Designing a minibinder against an Inovirus Gp2 family protein

The target, an Inovirus Gp2 family protein from Alcaligenaceae or possibly one domain of it: MKSHRYNPEYQAINFNTTLKALEVHPRLFVVRCDLRFPEVETLAQTDSRVITRFFASLKAKIRADLKRKEKAWRRKLSCNLNYVWVREYGDVNRKKHYHILLFLNKDVYHSLGDYLAIAGNLSSMIRQAWLSATNLNHPDFFPLVEFGRTFYLDKNSADIRFQIQGVLVIADYLAKNLTKRYGDGERSIGSSL

The starting binder, 63 residues long: MKFDEDDLDFKEEYIDLLYEVLRKRFPEFYKNNTKFDFESYIELSALVMEEFFKVVKEMKKKQ

The site centres on a helical stretch of the target from R161 to N177, flanked by its N-terminal segment and its strand residues R32 and R149. The binder meets it with two helices and their adjoining loops. All structures and binding changes here are computed, and none has been checked by measurement. Each variant is compared with the incumbent, the best design so far. Residues belong to the binder unless marked as the target's.

1. Problem: Loop residue L8 makes a backbone hydrogen bond to target Y173, Y19 in helix 1 rests on target F162 and G166, and F38 in helix 2 covers target Q11, A12 and F15. What does L8V/Y19L/F38L do? Solution: The predicted effect is positive, and this variant becomes the incumbent. V8 only grazes target Y173, whose backbone bond passes to D7. L19 lies against target Q165 and G166, L38 keeps target A12 and F15, and R23 gains a salt bridge to target D159. Smaller side chains may let the helices settle better, though no substitution can be credited alone.

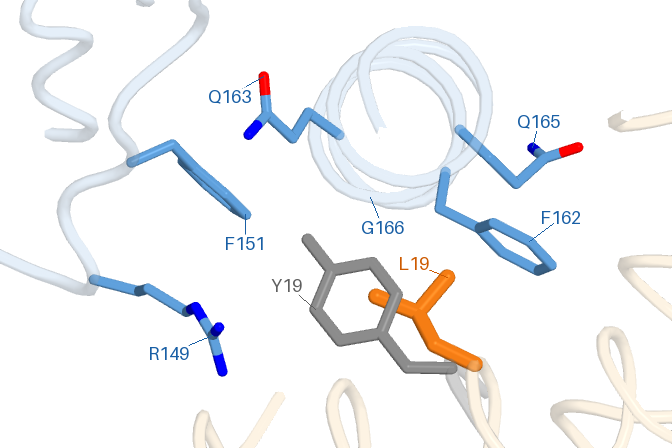
Y19L near target F162, Q165 and G166, with the old side chain gray, the new one orange and target residues blue. Only one of the repeated predictions is pictured each time, with dashes for its possible hydrogen bonds; some don't hold up in repeat predictions, and the text doesn't count them.

2. Problem: D16 in helix 1 forms a salt bridge with target R149, the backbone of K31 bonds to target R161, and loop residue D37 brushes target F15. How does D16E/K31I/D37E fare? Solution: The modelled interaction gets much weaker. E16 keeps the bridge and E37 changes little, but the pose shifts, and I31 loses its contact while Y30 and T34 lose hydrogen bonds to target Q165 and R161. Loosening around the end of helix 1 is a plausible cause.

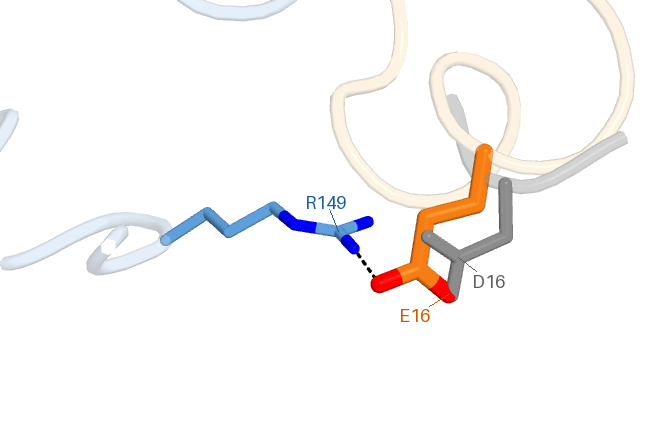
D16E beside target R149.

3. Problem: In the opening loop, F3 has no lasting contact and D6 skims target Y173 and N177. E12 in helix 1 touches target R149 and bonds to its backbone. What follows from F3Y/D6V/E12M? Solution: The variant is predicted to bind more weakly. Y3 and V6 hold nothing steadily, and in a shifted pose M12 leans on target R32 and I170. Methionine cannot replace the carboxylate's hydrogen bond, which may explain the loss.

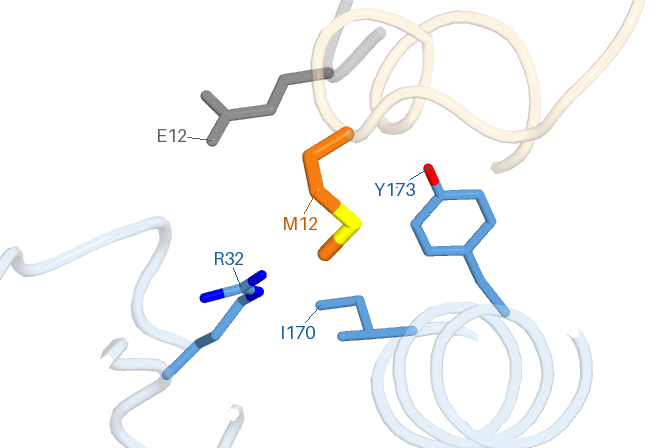
E12M among target R32, I170 and Y173, with the old binder laid onto the new pose.

4. Problem: T34, in the loop between the helices, bonds to target R161 through both backbone and side chain. What is the effect of T34P? Solution: The modelled interaction gets stronger, and the proline is carried forward. Only the backbone bond remains, and the pose shifts: F10 gains target R32 and L174, D9 takes over from D7 at target Y173, and R23 loses its salt bridge. Proline probably stiffens the loop in a useful shape, outweighing the lost hydroxyl.

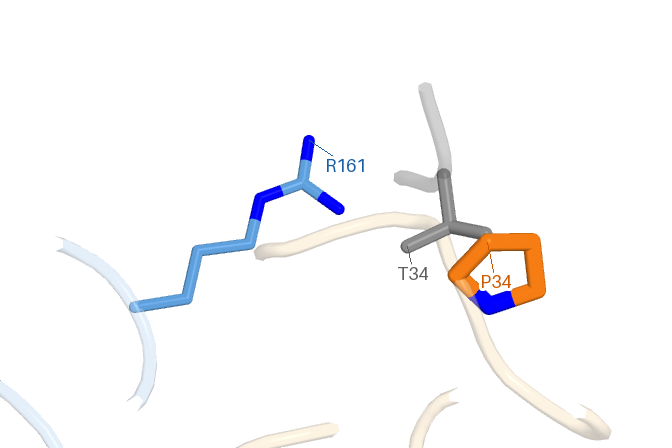
T34P beside target R161.

5. Problem: R23 in helix 1 lies against target F162. How does R23K compare? Solution: The predicted effect is strongly negative, and no reliable pose emerges. The charge is unchanged, so shape may be what matters: arginine's flat guanidinium can stack on an aromatic ring in a way that lysine's amine cannot.

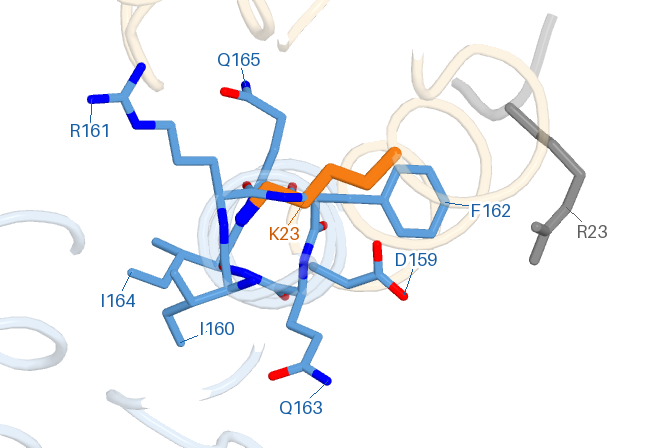
R23K near target D159 and F162, with the variant laid onto the incumbent's pose.

6. Problem: In helix 2, L38 touches target A12 and F15, E50 has no steady partner, and F52 meets target Y173. What does L38F/E50K/F52Q do? Solution: Predicted binding is weaker. F38 adds target Q11, K50 stays unpaired, and Q52 bonds to target Y6 instead. The pose shifts, undoing the contacts that D9 and F10 had gained. Giving up an aromatic partner for target Y173 may contribute, as may the charge reversal.

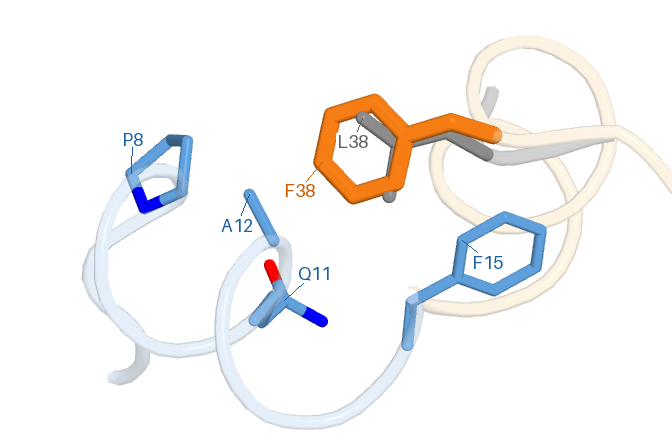
L38F near target P8, Q11, A12 and F15.

7. Problem: E50 in helix 2 makes no sustained contact with the target. What happens with E50H alone? Solution: The modelled interaction gets far weaker, with no dependable pose. The contacts do not explain this. One possibility is that a negative charge here complements the target's basic N-terminal segment from a distance.

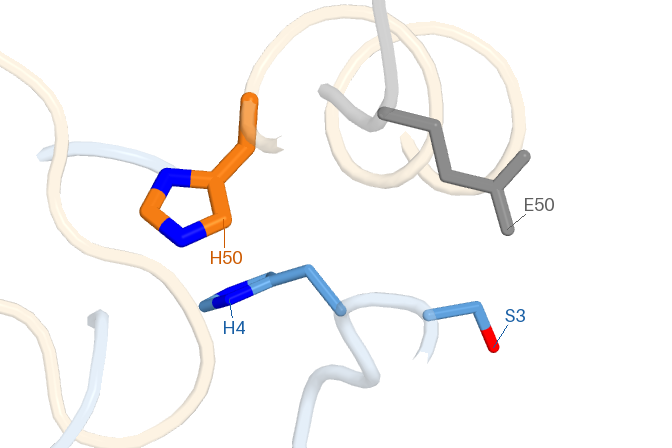
E50H near target S3 and H4, with the variant laid onto the incumbent's pose.

8. Problem: K11 in the opening loop grazes target Y173, and F26 in helix 1 touches target R161 and F162. In the connecting loop, F36 sits among target F15, R161 and I164, while D37 brushes target F15. How does K11L/F26Y/F36W/D37M fare? Solution: It is predicted to bind much more weakly, and in a different place. L11 meets target A64 and K67, W36 meets target Q128, L131 and F142, M37 meets target N135 to N137, and Y26 has no steady partner. The larger rings may fit the original site poorly, while added hydrophobic surface may invite other poses.

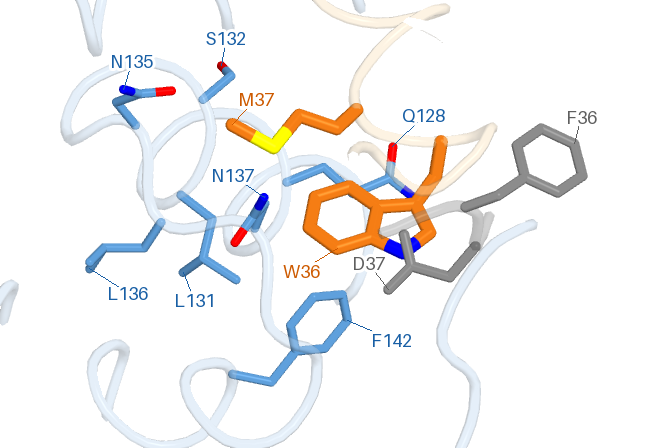
F36W/D37M near target Q128, L131, N135, L136, N137 and F142, with the old binder laid onto the new pose.

9. Problem: In helix 1, Y14 touches target Y173 and F26 touches target R161 and F162. In helix 2, M49 contacts target Y6 and Y173, and E50 is unpaired. What does Y14N/F26L/M49F/E50D do? Solution: The variant is predicted to bind more tightly and becomes the incumbent. N14 adds a hydrogen bond to target Y173, L26 adds target Q165, F49 extends to target V169 and D172, and D50 bonds to target H4. R23 regains its salt bridge. Fuller packing and new polar bonds probably both help, but their shares cannot be separated.

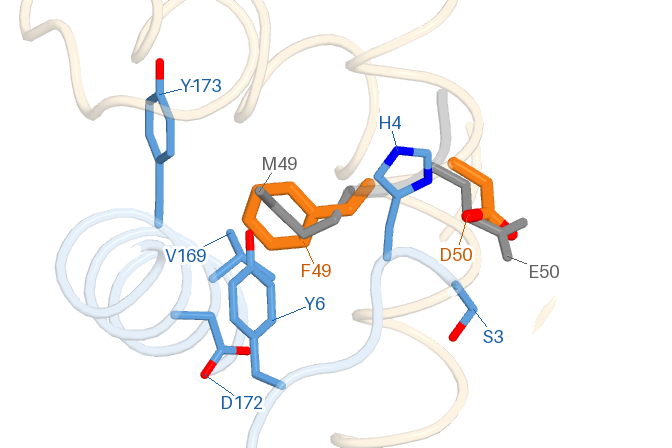
M49F/E50D near target H4, Y6, V169, D172 and Y173.

10. Problem: In the opening loop, E5 is unengaged, while D9 bonds to target Y173 and N177 but sits near the like-charged target D91. E12 forms a salt bridge with target R32 and bonds to the backbone of target R149. What follows from E5L/D9N/E12S? Solution: The predicted effect is negative. L5 makes only glancing contact, N9 loses its bonds, and S12 bonds to target R149 without bridging to target R32. Any relief from repulsion seems too small to repay the lost polar links.

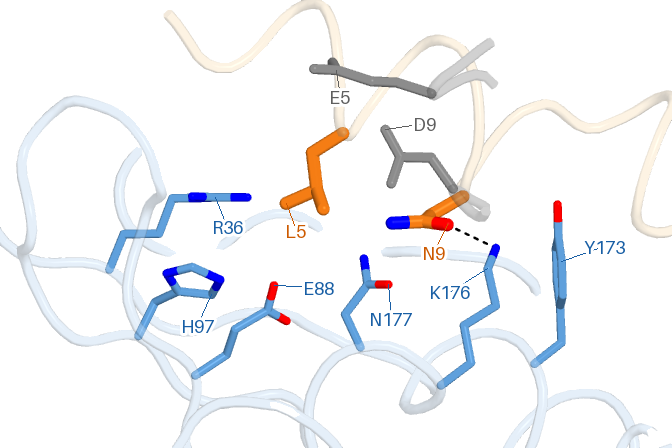
D9N/E5L near target R36, E88, Y173 and N177, with the old binder laid onto the new pose.

11. Problem: F36 nestles against target R161, I164 and Q165. In helix 2, F52 touches target Y173 and F53 touches target H4 and K176. How does F36R/F52Y/F53H compare? Solution: The modelled interaction gets much weaker. Y52 adds a hydrogen bond to target Y173, but H53 loses target K176, and R36 keeps only target R161, a like charge. Trading hydrophobic contact for repulsion is the likeliest cause.

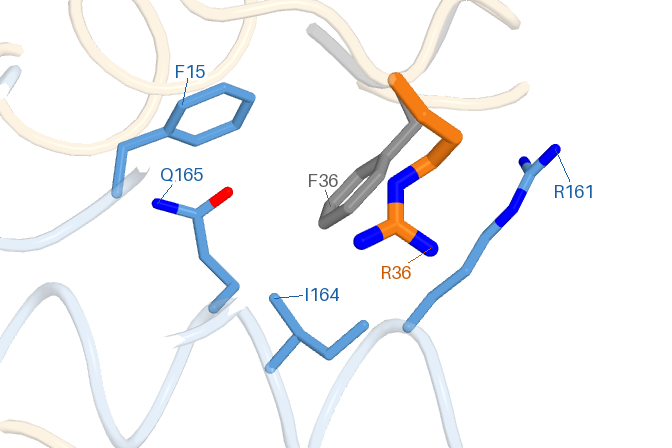
F36R near target F15, R161, I164 and Q165.

12. Problem: D9 bonds to target Y173 and N177, D16 pairs with target R149, and I42 in helix 2 touches target Q11. What is the effect of D9Y/D16L/I42Y? Solution: The variant is predicted to bind more weakly. Y9 bonds to target Y6 and rests on target Y173, and Y42 bonds to the backbone of target P8. However, L16 hardly reaches target R149, and E12 loses its bond there too. The new aromatic contacts apparently do not offset the loosened hold on that arginine.

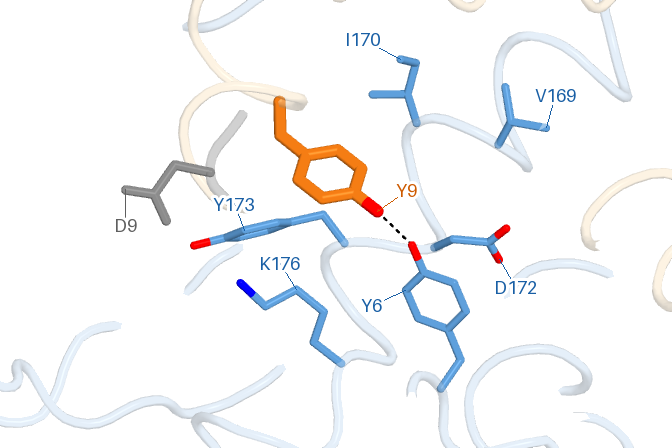
D9Y near target Y6 and Y173, with the old binder laid onto the new pose.

13. Problem: E12 engages target R32, G148 and R149. Further along helix 1, L19 covers target F162, G166 and I170, and L26 covers target R161, F162 and Q165. S45 in helix 2 bonds to target D172. What does E12M/L19A/L26F/S45L do? Solution: The predicted effect is strongly negative, leaving no trustworthy pose to inspect. Methionine and leucine cannot make the old polar bonds, and alanine probably leaves a gap at position 19, so several losses may add up.

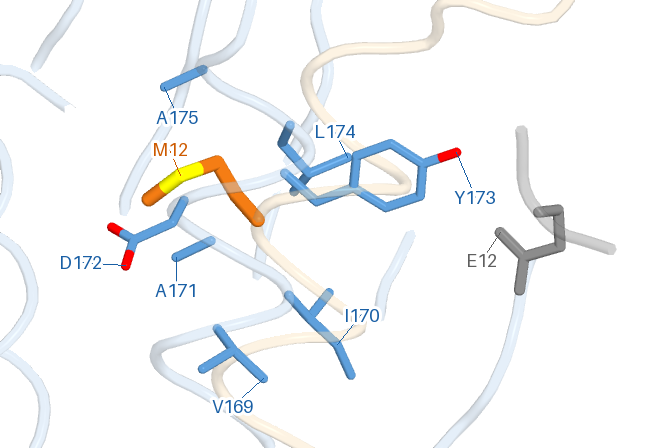
E12M near target I170, Y173 and L174, with the variant laid onto the incumbent's pose.

14. Problem: L19 lies over target F162, G166 and I170, F36 meets target R161, I164 and Q165, and L44 in helix 2 touches target Q165. How does L19R/F36I/L44G fare? Solution: Predicted binding is far weaker, and the pose is uncertain. Arginine would put charge on a hydrophobic patch, isoleucine offers less surface than phenylalanine, and glycine tends to destabilize helices. Any of these could be responsible.

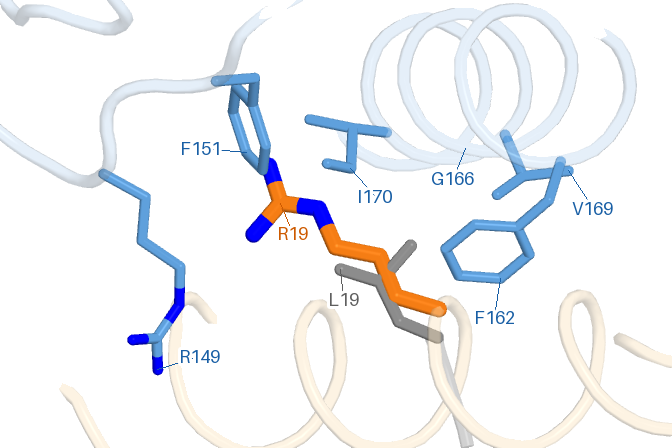
L19R near target R149, F162, G166 and I170, with the variant laid onto the incumbent's pose.

15. Problem: Loop residue F10 contacts target R32, Y173 and L174, F36 contacts target R161, I164 and Q165, and D50 bonds to target H4. What follows from F10D/F36M/D50Y? Solution: The modelled interaction gets much weaker, without a convincing pose. Removing both phenylalanines probably costs hydrophobic anchoring, and position 50 also loses its acid.

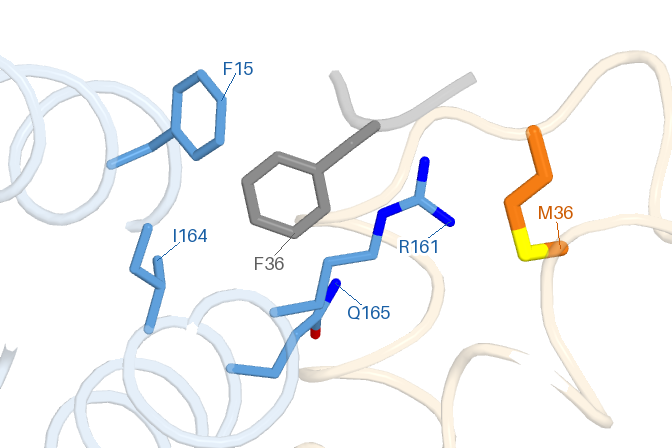
F36M near target F15, R161, I164 and Q165, with the variant laid onto the incumbent's pose.

16. Problem: D37 in the connecting loop just skims target F15. What does D37T do? Solution: The predicted effect is roughly neutral, and the incumbent stays. T37 is equally peripheral. F36 gains target F15, and I42 and A46 gain target H4, while L18 loses target I170. This side chain seems to contribute little to the interface.

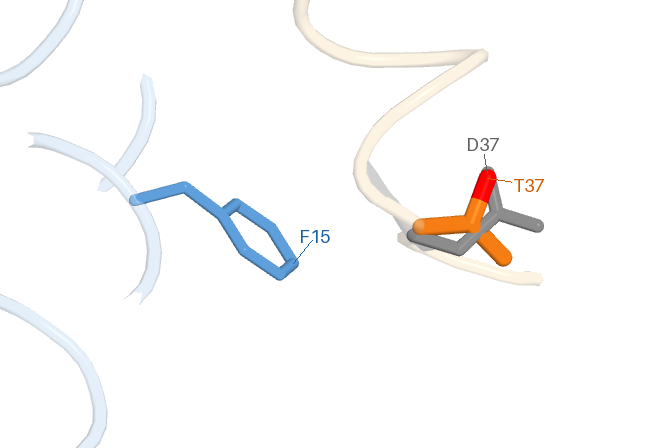
D37T beside target F15.

The best design is variant 9, which carries L8V/Y14N/Y19L/F26L/T34P/F38L/M49F/E50D. It is predicted to bind much more tightly than the start, with a confidently modelled interface.

Its sequence: MKFDEDDVDFKEENIDLLLEVLRKRLPEFYKNNPKFDLESYIELSALVFDEFFKVVKEMKKKQ

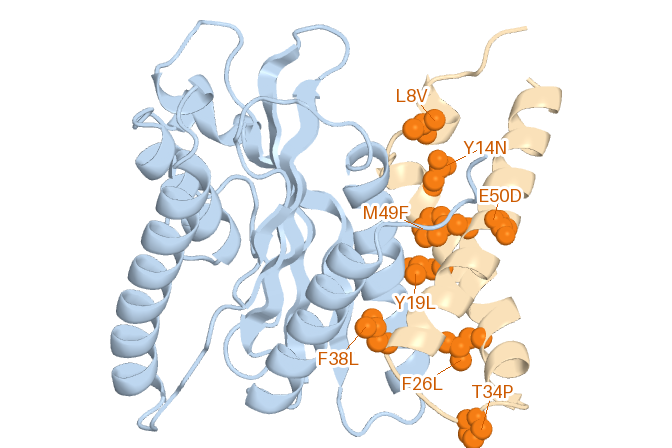
The final complex, with the target pale blue, the binder pale orange and side chains that differ from the start as orange spheres.

The predictions favor hydrophobic cover along the target's R161 to N177 stretch. Leucines at binder positions 18, 19, 22 and 26 line it, phenylalanines at 10, 49 and 52 surround target Y173, and F36 sits by target I164. Y41 and L38 extend the cover to target F15.

Around that core, they favor matched polar groups: acids at 12 and 16 for target R32 and R149, arginine at 23 for target F162 and D159, and aspartate at 50 for target H4. D9 and N14 supply hydrogen bonds to target Y173, as Y41 and S45 do to target D172. Proline suits the loop at 34, and position 37 tolerates threonine.

The clearest things to avoid are lysine at 23 and histidine at 50, each tested alone. The predictions also disfavor replacing F36, removing the acids at 9, 12 or 16, and putting alanine or arginine at 19, although those substitutions always came with others and their individual costs remain uncertain.